Client: The target is a glutaredoxin-like protein from Streptomyces, possibly just one domain of it, and the binder is a nanobody.

Target sequence: MQGTLTMYSTTWCGYCRRLKSQLDREGISYVEINIEEDPQSAAFVEKANNGNQTVPTVLVVPPNGGENIVMTNPSLAQVKQALAI

Starting nanobody: EVQLVESGGGLVQAGGSLRLSCAASGFTVSRHIMTWYRQAPGKEREWVAAIITSTLPIYADSVKGRFTISRDNSKNTVYLQMNSLKPEDTAVYYCNVRIPRGATRLTHYWGQGTQVTVSS

Here is the predicted structure of the unmutated complex.
């Protein structure tokens, strides 16, 4: 079972762009959700970040079961560890 | 084939409770973003509750403290417990899942909906 990666972002987020570039360079697939266009996702990011809409926030569904993982502004290394790659 | 089947709607007096169920097939509910939406007559469909991780449910402001989303992974089913119902909660309630299709796209899948009517 493959892990999945969802990135919550905005179109002008510098940290989001940096993380996306790192993921692209390593060939790591992800789905991106722009929270400005999705109220439910904005609410999720707020709850995950103590009331702030902090981006990037990522959701990882691990490859071999286990609890889904939410990380705020993670490093590439942290993302890879959560994906078990 | 992805399928979502809602049940548990009905007529209830204000202050009452209902529990909605969403039986899912074709995917595993614990691995996807599961959301309840509702649509009242003449209004746009709006999200009300979502469960993304087992420990991080989220709610629209209008239902916080009254509604609880949960899931039973052994039955591949998501629930919405609705307490302290108000006439303004009257709507068709839809179960929704967001599934990655292709490298970067999420596709929304919808059930048929279940009617909730709250009388004063």
């Amino acid at each position: 079972m493959q892990g999945t990666l969802t990135m919550y972002s905005t179109t002008w987020c510098g940290y989001c762009r940096r993380l996306k570039s790192q993921l692209d360079r390593e060939g790591i697939s992800y789905v991106e959700i722009n929270i400005e266009e999705d109220p439910q996702s904005a609410a999720f990011v707020e709850k995950a970040n103590n009331g702030n809409q902090t981006v990037p926030t990522v959701l990882v569904v691990p490859p071999n079961g286990g609890e889904n993982i939410v990380m705020t502004n993670p490093s590439l290394a942290q993302v890879k560890q959560a994906l078990a790659i | 084939e992805v399928q979502l089947v809602e049940s548990g709607g009905g007529l209830v007096q204000a202050g009452g409770s209902l529990r909605l169920s969403c039986a899912a097939s074709g995917f595993t509910v614990s691995r996807h973003i599961m959301t309840w939406y509702r649509q009242a007559p003449g209004k746009e469909r709006e999200w009300v509750a979502a469960i993304i991780t087992s420990t991080l449910p989220i709610y629209a402001d209008s239902v916080k403290g009254r509604f609880t989303i949960s899931r039973d992974n052994s039955k591949n089913t998501v629930y919405l417990q609705m307490n302290s119902l108000k006439p303004e909660d009257t709507a068709v309630y839809y179960c929704n899942v967001r599934i990655p299709r292709g490298a970067t796209r999420l596709t929304h899948y919808w059930g048929q909906g279940t009617q909730v009517t709250v009388s004063s």

Where does it sit?

Consultant: The site spans a target helix carrying Gln40, Phe44 and Lys47, strands carrying Tyr8, Val31 and Leu59, and loops carrying Asp38, Glu67 and Asn68. All structures and outcomes here are computed predictions, with no assay behind them. Numbering runs sequentially along each chain, without an antibody scheme.

Client: Each trial changes the best nanobody so far, the reference, which begins as the starting design. What about Leu56 to Phe and Ile58 to Val in CDR2, with Arg98 to Lys in CDR3?

Consultant: This is expected to hurt badly. Phe56 adds contact with target Ala48, but the shorter Val58 no longer reaches target Gln40. Lys98 keeps arginine's hydrogen bond to Gln40 while losing the bond to target Ser41 and the salt bridge to Asp38. Keeping the charge alone does not preserve that network.

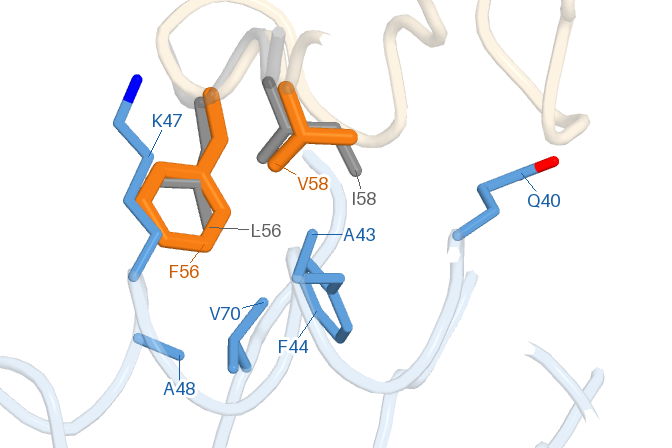
Ile58 to Val and Leu56 to Phe near target Gln40, Phe44 and Lys47, with old side chains gray, new ones orange and target residues blue. The close-ups each come from a single predicted structure, whose polar contacts are dashed; the text goes by what most predictions agree on, which may be fewer bonds.

Client: And Ile52 to Val in CDR2, with Arg98 to Lys and Arg105 to Ile in CDR3?

Consultant: They are expected to hurt. Val52 still rests against target Phe44 and Leu59 but loses the backbone hydrogen bond to Asn68, and Lys98 again misses target Asp38 and Ser41. Position 105 stays peripheral. A new salt bridge from nanobody Arg71 to target Glu67 apparently cannot compensate.

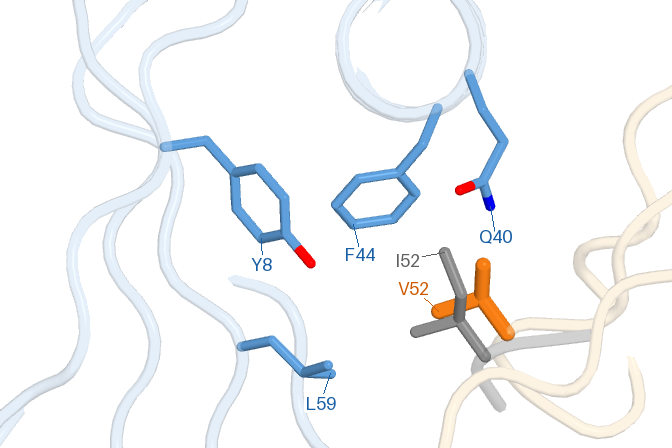
Ile52 to Val beside target Phe44 and Leu59.

Client: How about Arg31 to Glu in CDR1, with Ser54 to His in CDR2?

Consultant: The pair is expected to hurt severely, and the nanobody cannot be placed reliably. In the reference, Arg31 lies against target Met1 and Val61 and donates hydrogen bonds to the backbone of Gln2 and Pro62, while Ser54 bonds to target Glu67. Glutamate cannot donate such bonds, a plausible part of the problem.

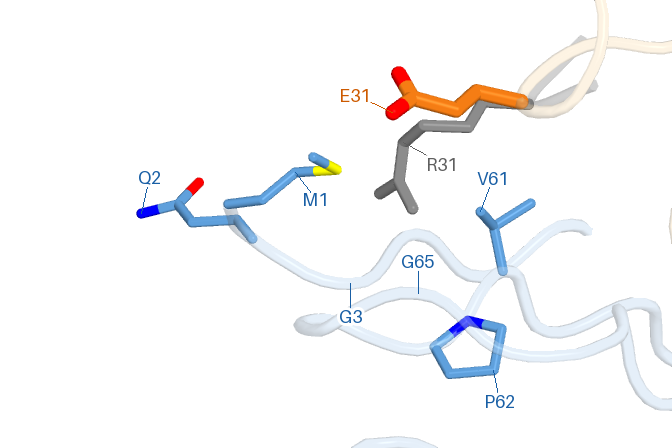
Arg31 to Glu near target Met1, Gln2, Val61 and Pro62, with the variant overlaid on the reference pose.

Client: Thr53 to Ser in CDR2, with Leu106 to Ser in CDR3?

Consultant: Together they are expected to hurt. Both remove nonpolar surface: position 53 loosens against target Asn68, and position 106 gives up its fit against target Val31 and Ile33. Hydrogen bonds from nanobody Ser30 and Arg98 to target Asn68 and Gln40, respectively, also disappear.

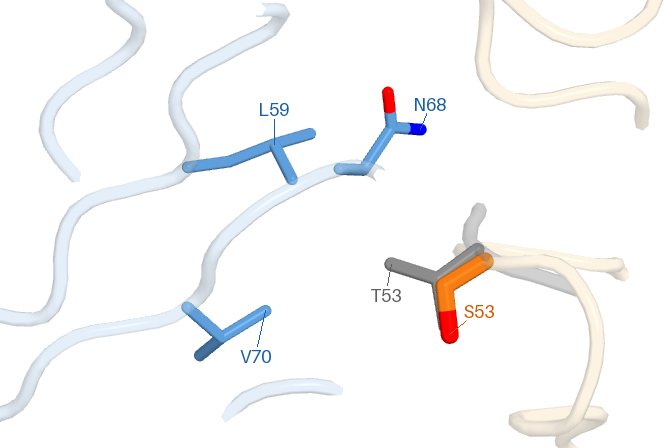
Thr53 to Ser near target Leu59, Asn68 and Val70.

Client: What of Ser54 to His, with Pro100 to Phe and Thr104 to Ile in CDR3?

Consultant: These are expected to hurt a great deal. His54 keeps the bond to target Glu67, Phe100 adds target Thr4 to proline's Val31 contact, and Ile104 remains marginal. However, nanobody Ser30, Arg31 and Leu106 lose their links to target Asn68, Gln2 and Ile33, respectively. The added bulk may disturb the wider fit.

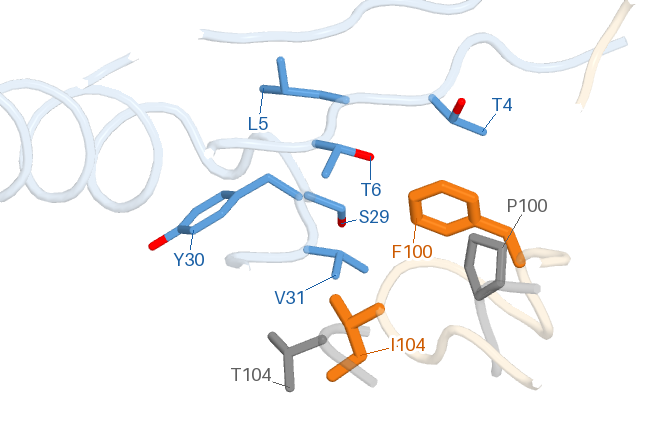
Pro100 to Phe and Thr104 to Ile near target Thr4, Tyr30 and Val31.

Client: Suppose Ile52 and Ile58 both go to Leu?

Consultant: That is expected to hurt heavily, leaving no dependable pose. Both isoleucines contact target Phe44, with Ile52 also covering Leu59 and Ile58 lying along the helix. Leucine is the same size but branches farther out, so shape probably matters at one or both positions.

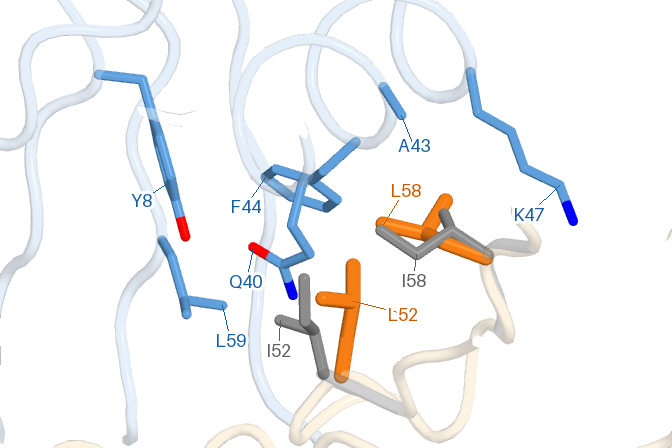
Ile52 and Ile58 to Leu around target Phe44, Lys47 and Leu59, with the variant overlaid on the reference pose.

Client: Arg98 to Tyr, with Ala103 to Pro, both in CDR3?

Consultant: The combination is expected to hurt badly, and its placement is uncertain. Tyrosine cannot replace arginine's salt bridge to target Asp38. Ala103 only grazes target Tyr30 and Val31, but proline could constrain the loop.

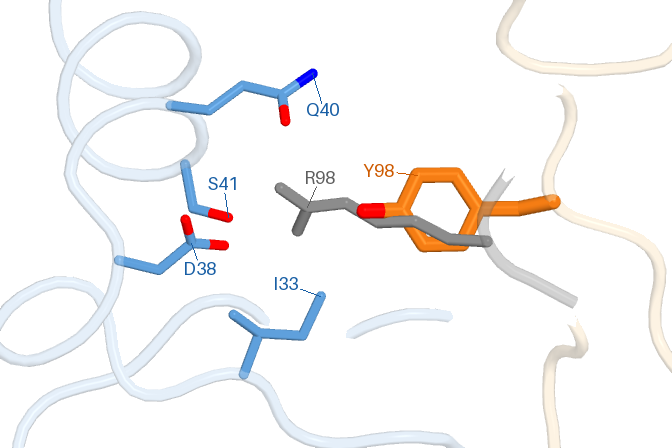
Arg98 to Tyr near target Asp38, Gln40 and Ser41.

Client: What about Thr53 to Ile, Leu56 to Glu and Arg105 to Glu?

Consultant: They are expected to hurt greatly, with no trustworthy pose. Thr53 had rested against target Asn68, Leu56 against Phe44 and Lys47, and Arg105 lightly against Val31. Glutamate at 56 might pair with the lysine, but a charge beside an aromatic ring may be costly.

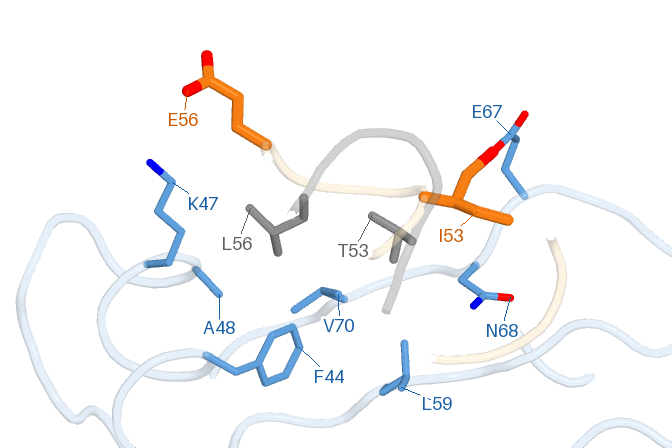
Thr53 to Ile and Leu56 to Glu near target Phe44, Lys47 and Asn68.

Client: Within CDR3, Arg98 to Asn, Arg105 to Glu and His108 to Pro?

Consultant: This set is expected to hurt severely, and no reliable complex emerges. Asparagine lacks the charge and reach Arg98 uses at target Asp38. Arg105 and His108 have little or no target contact, though replacing them could alter the loop's charge and shape.

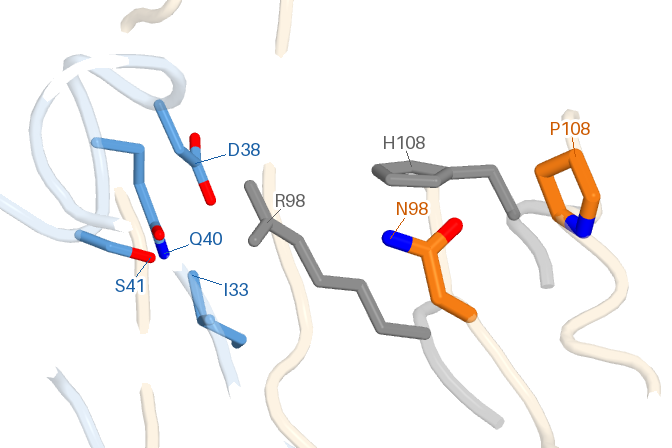
Arg98 to Asn and His108 to Pro, with target Asp38, Gln40 and Ser41 and the variant overlaid on the reference pose.

Client: Ile33 to Val in CDR1, with Thr55 to Ser and Pro57 to Thr in CDR2?

Consultant: These are expected to help, and all three enter the reference. The contacts do not explain why. Val33, like isoleucine, only brushes target Tyr8, Gln40 and Leu59, position 55 still has no lasting contact, and Thr57 keeps proline's backbone hydrogen bond to target Lys47.

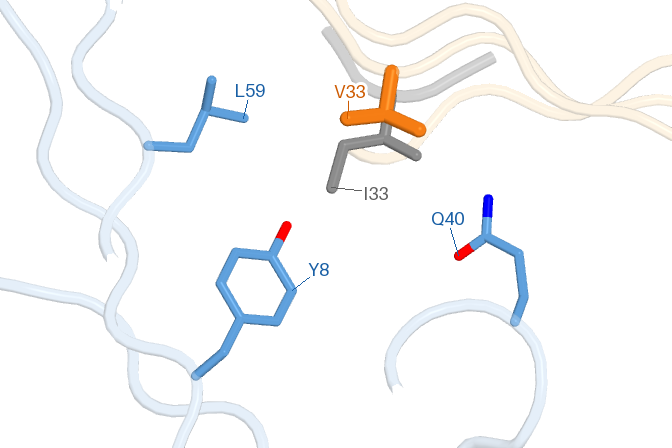
Nanobody Ile33 to Val near target Tyr8, Gln40 and Leu59.

Client: And Leu56 to Met, with Thr104 to Asn?

Consultant: The pair is expected to help, so both are kept. Flexible, nonpolar Met56 retains target Phe44 and Lys47 and extends to Ala48 and Val70. Position 104, previously a glancing contact, now forms a hydrogen bond between its backbone and that of target Tyr30. These gains seem to outweigh the bonds lost from nanobody Thr57 to target Lys47 and nanobody Arg98 to target Gln40.

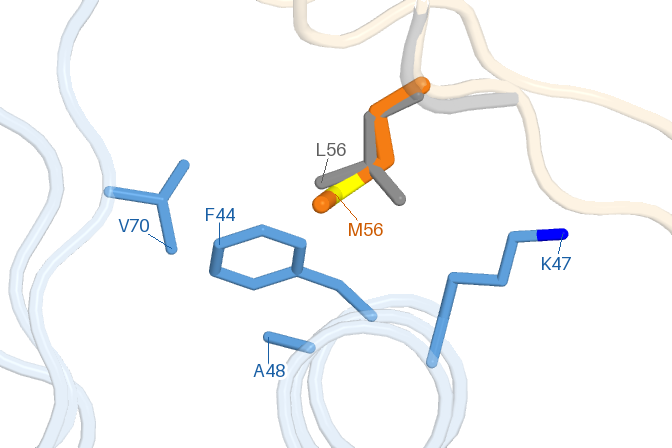
Leu56 to Met among target Phe44, Lys47, Ala48 and Val70.

Client: Arg98 to Tyr, with Gly102 to Lys in CDR3?

Consultant: That is expected to hurt. Arginine's salt bridge to target Asp38 and bond to Ser41 give way to a faint touch on Asp38. Lys102 loses glycine's light contact with target Tyr30 and Val31, so its charge finds no steady partner.

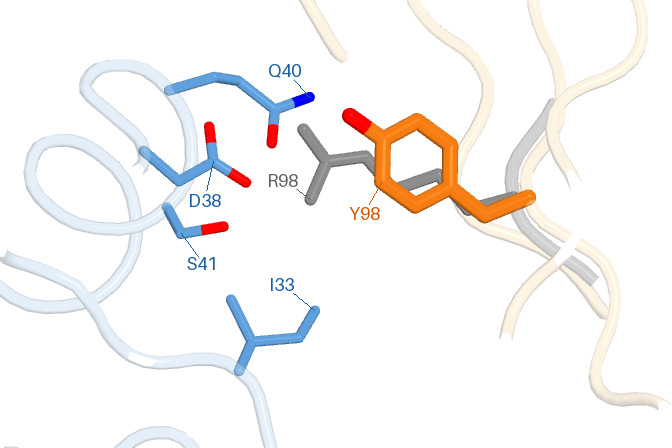
Arg98 to Tyr beside target Ile33, Asp38 and Ser41.

Client: How about Ser54 to His, with Leu106 to Asp?

Consultant: They are expected to hurt substantially. His54 preserves serine's bonds to target Glu67 and adds contact there. Asp106 loses leucine's fit against target Val31 and Ile33, a nonpolar patch that probably disfavors a charge. Nanobody Ala50 and Arg98 also let go of target Gln40 and Ser41, respectively.

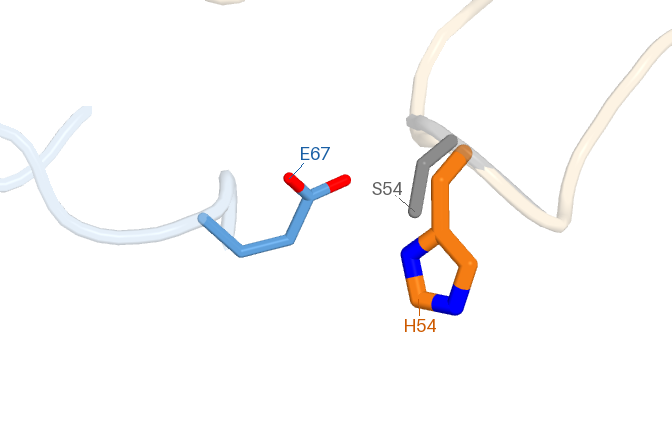
Ser54 to His beside target Glu67.

Client: Ile52 to Val, with Arg98 to Asp?

Consultant: This is expected to hurt, and the pose shifts. Val52 keeps the backbone bond to target Asn68 but leaves Phe44 and Leu59. Asp98 bonds to target Gln40 instead of Asp38 and Ser41, and may be repelled by Asp38. Nanobody Thr35 and Trp47 lose their hold on Gln40, while new contacts form farther along the helix.

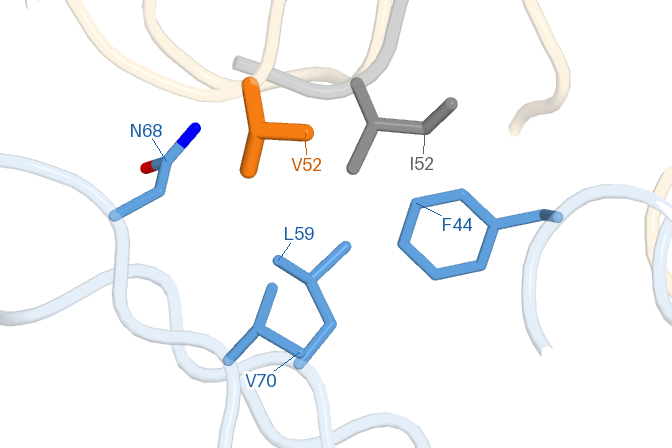
Ile52 to Val near target Phe44, Leu59 and Asn68.

Client: What about Thr53 to His, Ile58 to Leu and Leu106 to Phe?

Consultant: These are expected to hurt badly, leaving the pose unresolved. They replace side chains fitted against target Asn68, the helix, and the Val31 and Ile33 patch, respectively. Larger rings or different branching may crowd these spots, but no single cause stands out.

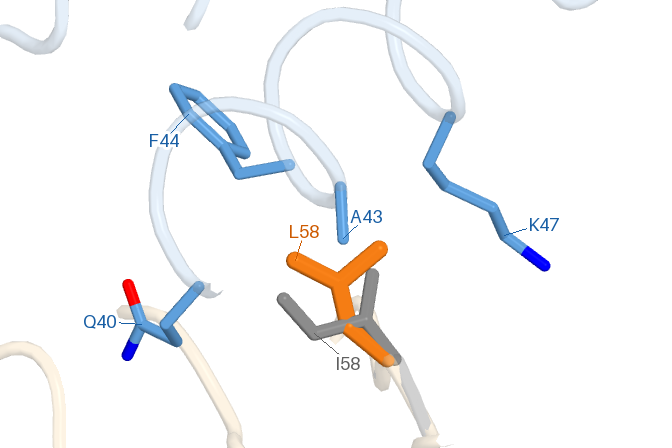
Ile58 to Leu beside target Gln40, Ala43, Phe44 and Lys47, with the variant overlaid on the reference pose.

Client: Arg31 to Trp, with Ile52 to Thr?

Consultant: The pair is expected to hurt greatly. The nanobody adopts a different pose in which neither position keeps steady contact. Losing both arginine's backbone bonds to target Gln2 and Pro62 and isoleucine's cover of target Phe44 and Leu59 probably undermines the original orientation.

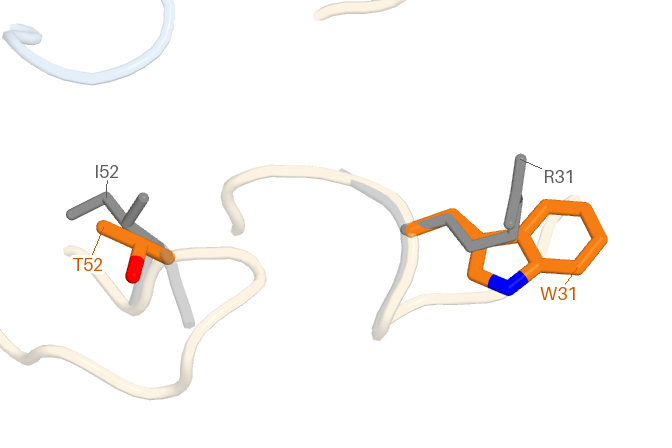
Arg31 to Trp and Ile52 to Thr, with the old nanobody overlaid on the new pose and no target residue near enough to draw.

Client: And Arg98 to Tyr, with Gly102 to Leu?

Consultant: That is expected to hurt. Here Tyr98 bonds to target Tyr8 and leans on Ile33, which seems not to replace arginine's links to Asp38 and Ser41. Leu102 loses glycine's light contact, and nanobody Asn104 rearranges against target Tyr30 and Val31.

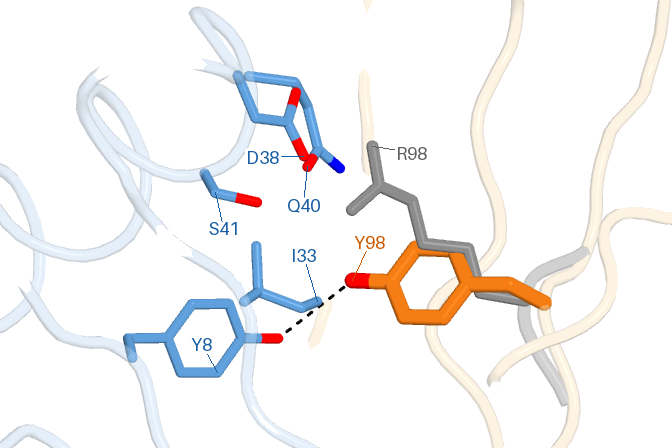
Arg98 to Tyr near target Tyr8, Ile33 and Asp38.

Client: In CDR1, His32 to Asn and Val33 to Trp?

Consultant: They are expected to help, and both are kept. Where valine made only light contact, Trp33 nestles against target Tyr8, Gln40, Phe44 and Leu59 and hydrogen-bonds to Gln40. Nanobody Tyr37 also gains a bond to Gln40, although Trp47, Ala50 and Leu106 each lose some contact. Asn32, like histidine, only skims target Asn68. Tryptophan filling spare room is the likelier explanation, though it is not tested alone.

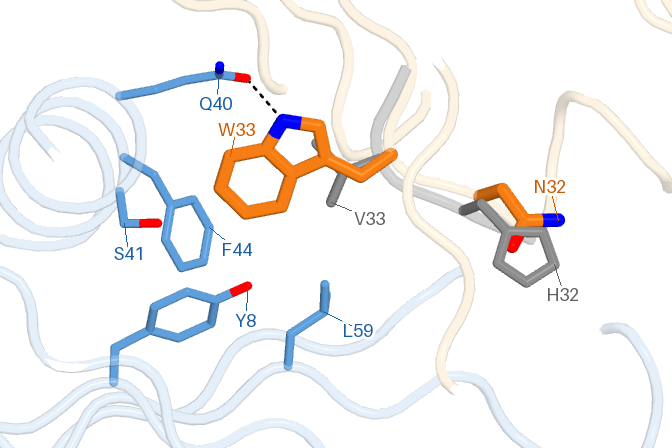
His32 to Asn and Val33 to Trp near target Tyr8, Gln40, Phe44 and Leu59.

Client: Which design comes out best overall?

Consultant: That last one, carrying Asn32, Trp33, Ser55, Met56, Thr57 and Asn104. It is predicted to be far better than the start, with a confidently modelled interface.

Final nanobody: EVQLVESGGGLVQAGGSLRLSCAASGFTVSRNWMTWYRQAPGKEREWVAAIITSSMTIYADSVKGRFTISRDNSKNTVYLQMNSLKPEDTAVYYCNVRIPRGANRLTHYWGQGTQVTVSS

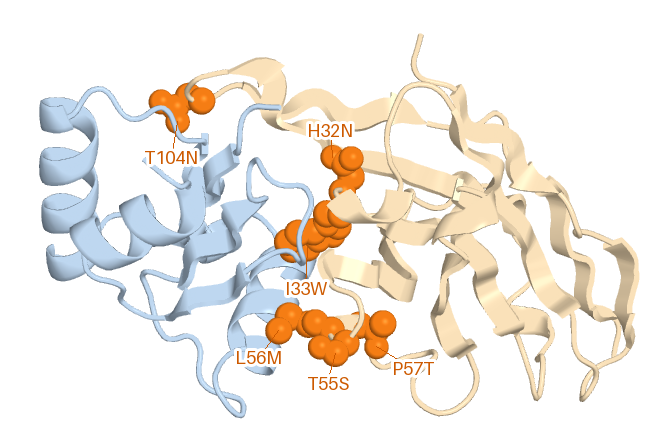
The final complex, with the target pale blue, the nanobody pale orange and side chains that differ from the start as orange spheres.

Client: So what does this target want from a binder?

Consultant: The predictions favor nonpolar cover around target Phe44 and Leu59, from nanobody Trp33, Ile52, Met56 and Ile58. Target Gln40 takes hydrogen bonds from nanobody Trp33, Thr35 and Tyr37. Long, donating arginines suit position 31, near the backbone of target Pro62, and position 98, facing target Asp38 and Ser41. At the edges, they favor small polar Ser54 and Thr53 against target Glu67 and Asn68, and Asn104 against the backbone of target Tyr30 and Glu32.

They disfavor replacing either arginine, reshaping Ile52 or Ile58, putting acid at 56, or making 106 polar. Since every trial combines changes, these are patterns across variants rather than isolated effects.